A nanobody against ribosomal protein bS6

The starting design is a nanobody modelled against small ribosomal subunit protein bS6 from a spirochete endosymbiont of Olavius algarvensis, sitting largely against the target's strands.

Target sequence: MLLYEVGYFVSFSDYKVETEIGGHLMKIYELVCAFTVKEGQNASSIEGVQSILKNFQAEIQSEEDLGVRELAYEIGKETRGCYRLFNIELERNKLPKLEDALKLQKGLLRHLFVLKAKESIR

Starting nanobody: EVQLVESGGGQVETGGSLRLSCQASGSIDSFYAMAWFRQRPGKEREFVATIRFLYPGTTYGSSVKGRFTISRDNAKSTVYLQMNSLKPEDTAVYYCYALGFGGESWGQGTQVTVSS

Backbone model:
Amino acid sequence: MLLYEVGYFVSFSDYKVETEIGGHLMKIYELVCAFTVKEGQNASSIEGVQSILKNFQAEIQSEEDLGVRELAYEIGKETRGCYRLFNIELERNKLPKLEDALKLQKGLLRHLFVLKAKESIR
Amino acid sequence: EVQLVESGGGQVETGGSLRLSCQASGSIDSFYAMAWFRQRPGKEREFVATIRFLYPGTTYGSSVKGRFTISRDNAKSTVYLQMNSLKPEDTAVYYCYALGFGGESWGQGTQVTVSS
């Protein structure tokens, strides 16, 4: 169950506050990715993200294929993306460098981290 | 960049109903979620309701569950908050929120006032 159900959403911009408070604490994130729909590049770009996650000790809890969907705006010449959801466990302080690594992955059009948290903090 | 415009706020008596609308400047199909938050007088902003798009589902704050309903109209790029059985403690500025690949977006807010 996603944490924003209990009254807050966490994006990449909120990472700095959490890093300063408890950067070594393991957190559960959803990583939403929009991959290229181009055959041949799609599979390699997914594998590339999986490898990047492993390199940062981001444990993949689960993956879901969310199918092909329209992008909010064109990226290059692509108007659609293959959407995939990764549930991952990651140390908060690794998020900025993981973000940088993901930006370099060919075929990854967009990505979004959403912090999952328990319904109650206690 | 996504812009959000709330409407439908106003004054209503206890027990009444209002429907808030939040229109996005683009398609909402690719958003992760949209939500309503509110800020009651003297209180911090609090969660009211969310609707998920990529992984479908709706969730409500405990104080509004059973009285409020969040819904969407993709053709109009709009999310609604139907508020029934309103109470004076529902008086607040209600904010629309969206989360997508472009990050977070907030509306300017719409005032809801529930008179006793």
């Amino acid at each position: 169950m996603l944490l924003y159900e209990v009254g807050y959403f966490v994006s990449f911009s909120d990472y700095k506050v959490e890093t300063e408070i408890g950067g070594h604490l393991m957190k559960i994130y959803e990583l939403v990715c929009a991959f290229t729909v181009k055959e041949g590049q799609n599979a390699s770009s997914i594998e590339g993200v999986q490898s990047i996650l492993k390199n940062f000790q981001a444990e993949i809890q689960s993956e879901e294929d969310l199918g092909v969907r329209e992008l909010a705006y064109e990226i290059g010449k692509e108007t659609r993306g293959c959407y995939r959801l990764f549930n991952i466990e990651l140390e908060r302080n690794k998020l900025p460098k993981l973000e940088d690594a993901l930006k370099l992955q060919k075929g990854l059009l967009r990505h979004l981290f959403v912090l999952k948290a328990k319904e109650s903090i206690r | 960049e996504v812009q959000l415009v709330e409407s439908g706020g106003g004054q209503v008596e206890t027990g009444g109903s209002l429907r808030l609308s939040c229109q996005a400047s683009g398609s909402i199909d690719s958003f992760y979620a949209m939500a309503w938050f509110r800020q009651r007088p003297g209180k911090e902003r609090e969660f009211v309701a969310t609707i998920r798009f990529l992984y479908p589902g709706t969730t409500y704050g405990s104080s509004v569950k059973g009285r409020f309903t969040i819904s969407r109209d993709n053709a109009k790029s709009t999310v609604y908050l139907q508020m029934n059985s309103l109470k004076p403690e529902d008086t607040a500025v209600y904010y629309c929120y969206a989360l997508g690949f472009g990050g977070e977006s907030w509306g300017q807010g719409t005032q809801v006032t529930v008179s006793s």

Numbering runs sequentially along each chain, without an antibody scheme. The binder's Phe101, in CDR3, rests on target Val32, Cys33, Ala34, Tyr83, Arg110, His111 and Leu112, with binder Leu99 also against Leu112. In CDR1, Tyr32 hydrogen-bonds to target Glu30, and in CDR2, Leu54 meets target Arg69 and Tyr83. Every structure and binding outcome here is computed rather than measured.

1. What do Ser30Asn, Phe53Tyr and Thr59Val do to complex formation? They are predicted to leave it about the same. Asn30 trades target Tyr83 for Leu71, Ala72 and a hydrogen bond to the Glu70 backbone, perhaps an even exchange. Tyr53 and Val59 only graze the target.

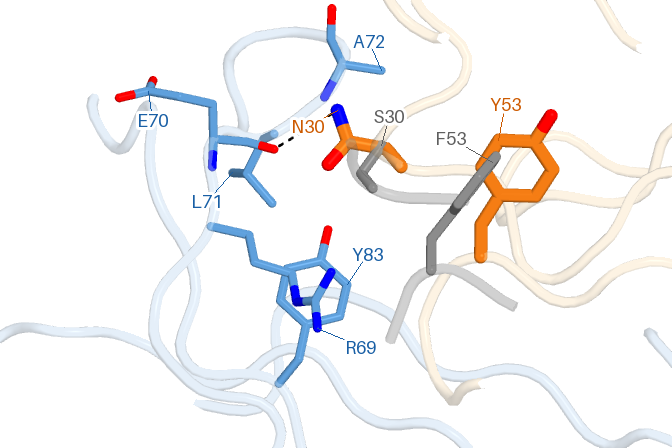
Ser30Asn and Phe53Tyr near target Arg69, Glu70 and Tyr83, with old side chains gray, new ones orange and target residues blue. Throughout, dashed lines are the polar contacts of just the one model drawn; some don't hold up in repeat predictions, and the text doesn't count them.

2. Would Phe53Arg with Thr59Tyr loosen the binder's grip? Yes, the predicted grip is far weaker than the starting design's. Neither original residue holds the target steadily, and the variant cannot be placed reliably, so contacts do not explain the loss.

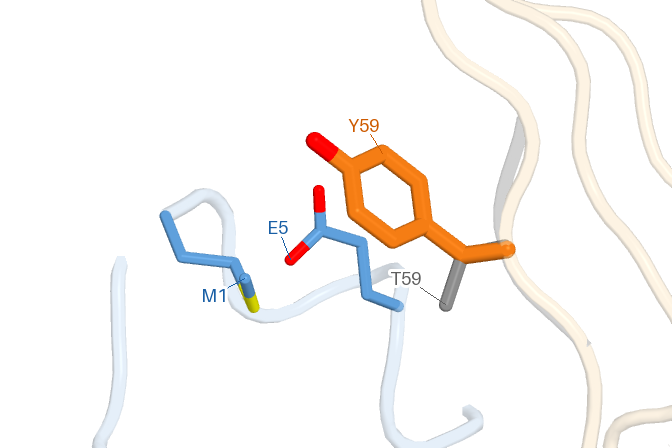
Thr59Tyr laid onto the earlier pose, near target Met1 and Glu5.

3. Do Leu99Phe and Phe101Leu favour or disfavour binding? They are predicted to disfavour it. Phe99 reaches target Val10 as well as Leu112, while Leu101 keeps the old contacts except Cys33. The binder shifts, possibly to accommodate the larger ring at 99.

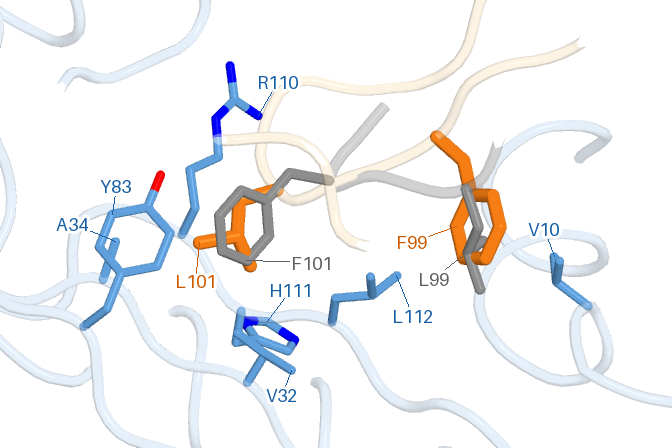
Leu99Phe and Phe101Leu beside target Val10, Val32 and Leu112.

4. Should a variant with Phe53Ile and Phe101Leu bind worse than the running best? No, it is predicted to bind better, and it becomes the running best. Leu101 keeps all the phenylalanine's partners, and Ile53 brushes target Arg69. As the pose adjusts, binder Phe31 gains target Ala72, Thr50 gains Phe9, and the Leu54 backbone hydrogen-bonds to Arg69. This suggests that Phe99 is the liability in step 3.

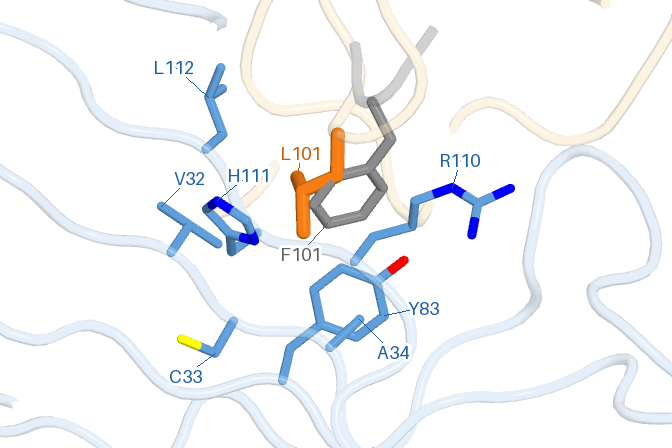
Phe101Leu among target Val32, Cys33, Tyr83 and Leu112.

5. How do Tyr32Met, Arg52Lys and Leu99Phe affect complex formation? It is predicted to be strongly disfavoured, with no dependable pose. Methionine cannot reproduce Tyr32's hydrogen bond to target Glu30, lysine may alter Arg52's salt bridge to the same residue, and Phe99 appears again. Any of these could contribute.

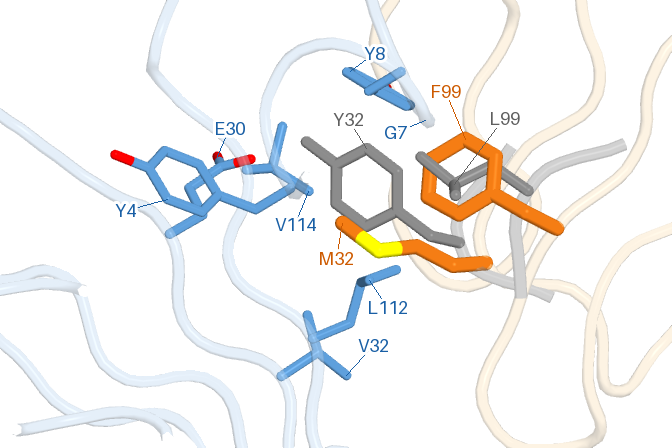
Tyr32Met and Leu99Phe near target Tyr4, Glu30 and Leu112.

6. Would Ser27Pro and Arg52Gly cost the binder some grip? Yes, it is predicted to loosen. Position 27 stays at the fringe, but Gly52 gives up the salt bridge to target Glu30. Binder Tyr55 also loses its hydrogen bond to Glu30, and Leu54 its bond to Arg69. Leaving the glutamate with fewer partners plausibly hurts.

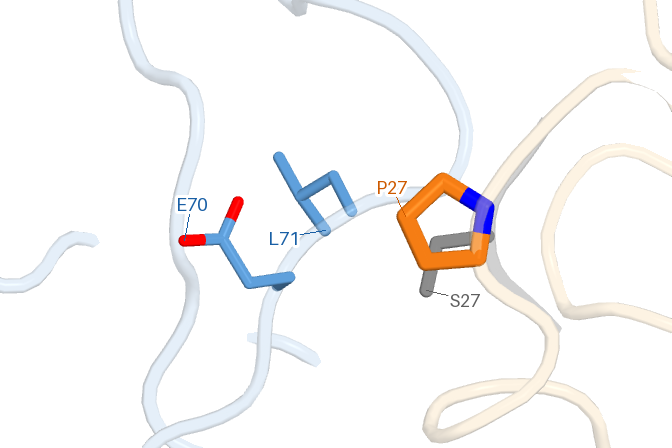
Ser27Pro beside target Glu70 and Leu71.

7. Is binding helped or hindered by Thr50Ile and Leu101Arg? It is predicted to be greatly hindered, and no trustworthy pose emerges. Thr50 normally touches target Phe9. The likelier problem is Arg101, which brings positive charge to a largely hydrophobic patch bordered by target Arg110.

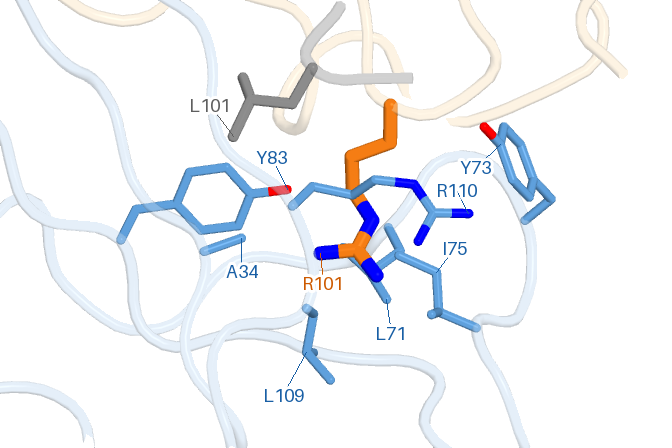
Leu101Arg laid onto the earlier pose, near target Ala34, Tyr83 and Arg110.

8. Should Ser30Asn with Leu99Ser bind worse than the running best? Yes, far worse by prediction. Asn30 adds contacts with target Leu71 and Ala72, but little Ser99 abandons Tyr4, Phe9 and Leu112, and the binder shifts. Since Asn30 is tolerated in step 1, the missing leucine probably matters more.

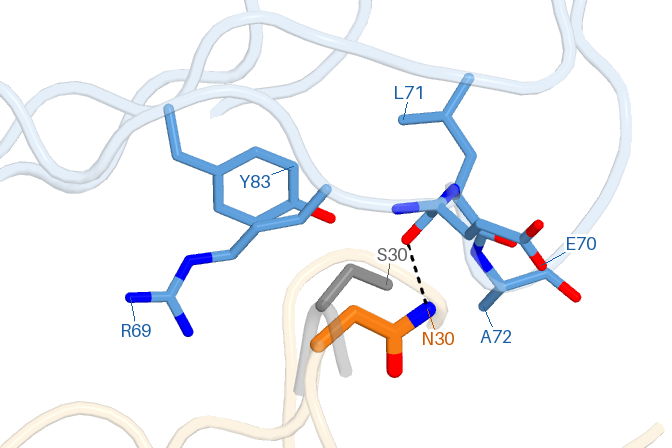
Ser30Asn beside target Glu70, Leu71, Ala72 and Tyr83.

9. What follows for the complex from Ile53Trp and Glu104Thr? Its formation is predicted to be disfavoured. Trp53 spreads over target Val32, Leu66, Arg69 and Tyr83, but binder Leu54 loses Tyr83, and Thr104 drops the glutamate's contact with target Tyr4. The tryptophan may be competing with its neighbour for the same surface.

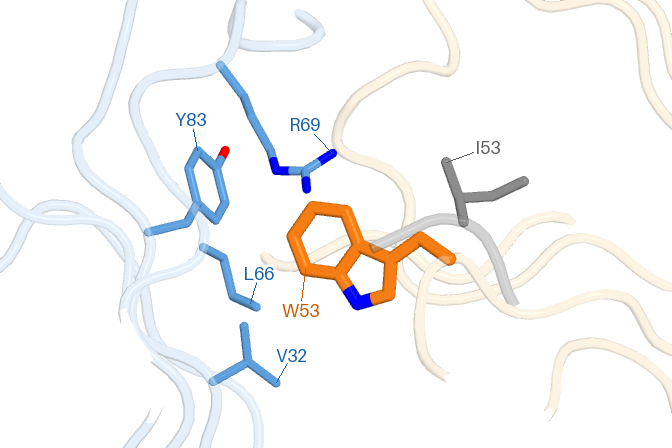
Ile53Trp against target Val32, Leu66, Arg69 and Tyr83.

10. Would the grip slacken with Leu99Lys and Leu101Tyr? Yes, the predicted loss is large, and the pose is uncertain. Both leucines lie against target Leu112 and its surroundings. A charge at 99 and a hydroxyl at 101 may be costly to bury there.

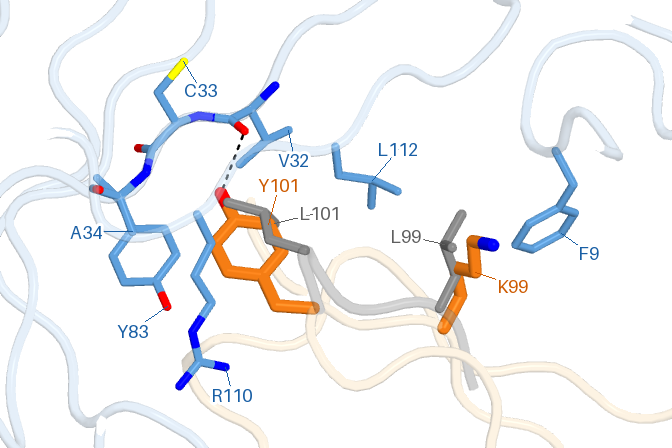
Leu99Lys and Leu101Tyr near target Phe9, Val32 and Leu112.

11. Do Ser27Arg and Leu101Thr favour binding? No, they are predicted to disfavour it. Arg27 leans on target Glu70, but Thr101 retains only Arg110 and His111, and binder Leu54 loses Tyr83. Threonine seems too short and polar to cover the hydrophobic patch.

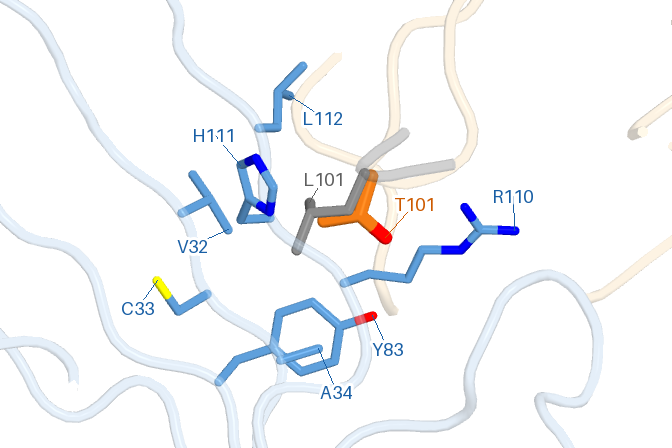
Leu101Thr among target Val32, Arg110, His111 and Leu112.

12. Should Tyr32Leu with Gly102Ile fall behind the running best? Yes, its predicted binding is much weaker. Leu32 keeps target Val32 and Leu112 and adds Val6, but loses Val114 and the Glu30 hydrogen bond. Ile102 reaches target Tyr73 and Ile75, and the pose moves. The lost hydroxyl or the bulk replacing glycine could be responsible.

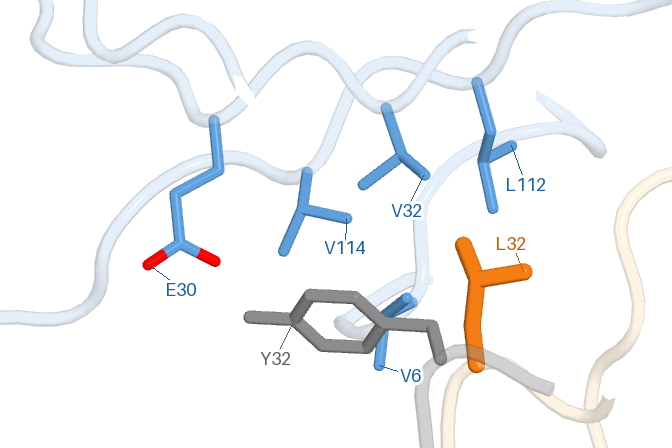
Tyr32Leu near target Val6, Glu30, Val32 and Leu112.

13. How does complex formation respond to Ile53Tyr and Tyr97Asn? It is predicted to be disfavoured. Tyr53, like isoleucine, merely skims target Arg69, while Asn97 loses the aromatic contact with Phe9. Binder Thr50 also leaves Phe9, and Leu54 loses Tyr83 and its Arg69 hydrogen bond, so the cost may be spread widely.

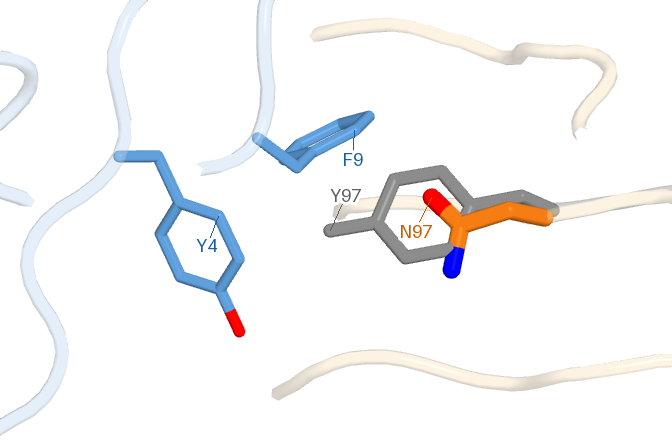
Tyr97Asn near target Tyr4 and Phe9.

14. Would Ser30Ala, Phe31Leu and Gly103Ser weaken the grip? No, it is predicted to stay about the same, and the running best stands. Ala30 gives up a hydrogen bond to the target's Glu70 backbone, Leu31 leaves Ala72, and Ser103 makes no lasting contact. These edge contacts appear dispensable.

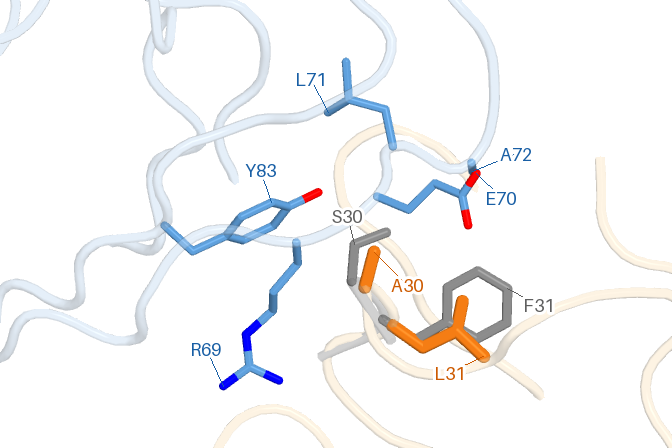
Ser30Ala and Phe31Leu beside target Glu70, Ala72 and Tyr83.

15. Which way do Ala33Ser and Tyr55Lys move binding? They are predicted to favour it, and both carry forward in the new running best. Lys55 stays against target Leu85 and swaps tyrosine's Glu30 hydrogen bond for a salt bridge with Glu64. That pairing may outweigh the loss of target Phe9 contacts at binder positions 33, 50 and 97.

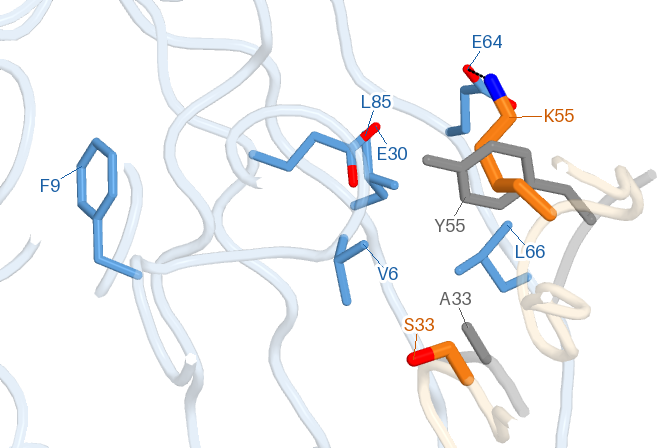
Ala33Ser and Tyr55Lys near target Phe9, Glu30, Glu64 and Leu85.

16. Should Ser27Tyr, Arg52Glu and Leu101Ile bind worse than the running best? Yes, weaker binding is predicted. Tyr27 touches target Glu70 as serine does. Glu52 forfeits the Glu30 salt bridge, and Ile101 loses Cys33, Ala34 and Leu112, perhaps because it branches nearer the backbone. Binder Asp29 also loses its salt bridge to Arg69.

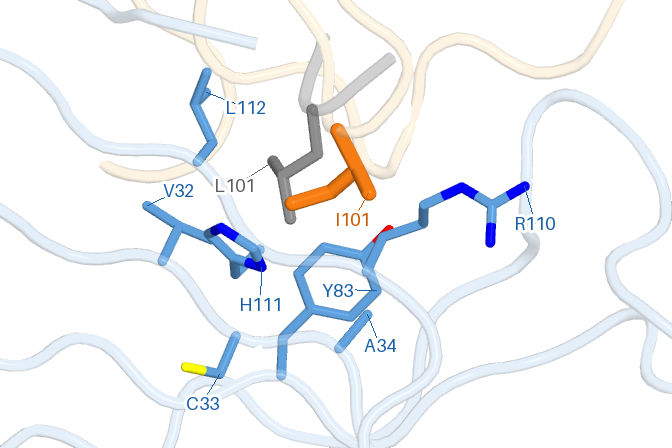
Leu101Ile among target Cys33, Ala34, Tyr83 and Leu112.

17. What is the effect of Leu54Gly and Tyr97Val on complex formation? It is predicted to be strongly disfavoured, leaving no credible pose. Tyr97 by now has no steady target contact, whereas Leu54 covers target Val32, Leu66, Arg69 and Tyr83. Removing that side chain is the likelier cause.

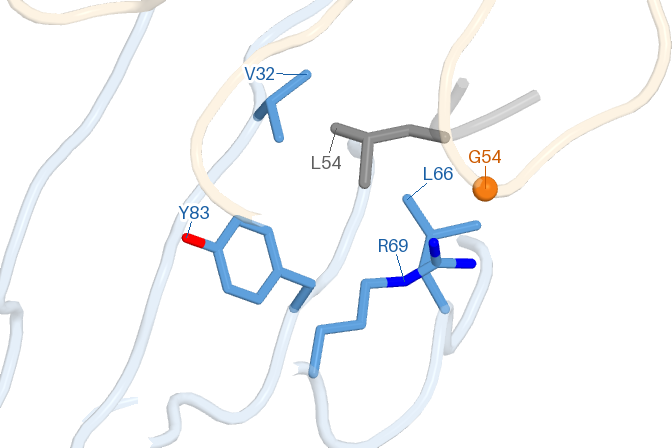
Leu54Gly laid onto the earlier pose, near target Val32, Leu66, Arg69 and Tyr83.

18. Would Asp29Val, Arg52Met and Gly100Asp loosen the grip? No, it is predicted to tighten, making this the running best. Val29 loses the salt bridge to target Arg69 but keeps its backbone hydrogen bond there and rests against Glu70. Asp100 gains a hydrogen bond to target Tyr73, and binder Leu99 and Glu104 meet Tyr4 in a shifted pose. Met52 releases target Glu30, but binder Lys55 switches to it from Glu64, which may be why Arg52 can be spared here.

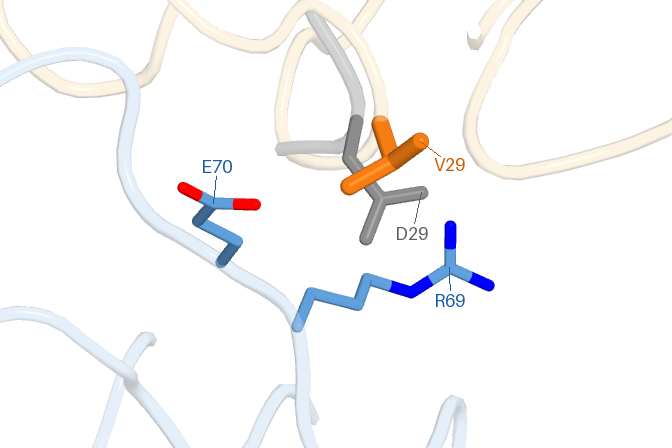
Asp29Val beside target Arg69 and Glu70.

The best design overall is that of step 18, which is predicted to bind far better than the start, with a confidently modelled interface. It carries Asp29Val, Ala33Ser, Arg52Met, Phe53Ile, Tyr55Lys, Gly100Asp and Phe101Leu.

Final nanobody: EVQLVESGGGQVETGGSLRLSCQASGSIVSFYSMAWFRQRPGKEREFVATIMILKPGTTYGSSVKGRFTISRDNAKSTVYLQMNSLKPEDTAVYYCYALDLGGESWGQGTQVTVSS

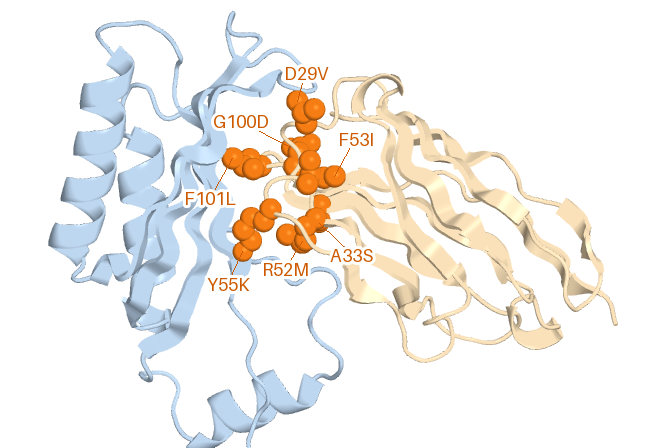
The final complex, with the target pale blue, the binder pale orange and side chains that differ from the start as orange spheres.

So what does this target want from a binder? Substitutions are always tested in groups, so individual roles are inferred. The predictions favour hydrophobic cover for the strands: leucine at binder position 101 over target Val32, Tyr83 and Leu112, leucine at 99 against Tyr4 and Leu112, and leucine at 54 across Leu66, Arg69 and Tyr83. They also favour partners for target Glu30, namely a hydrogen bond from binder Tyr32 and a positive side chain at 52 or 55. Binder Asp100 offers a further hydrogen bond to target Tyr73, while positions 30 and 31 seem forgiving.

The predictions argue against charged, polar or beta-branched residues at 101, and against phenylalanine, serine or lysine at 99. Also avoid replacing Tyr32, stripping away Leu54, crowding it with tryptophan at 53, or removing Arg52 without another positive partner for target Glu30.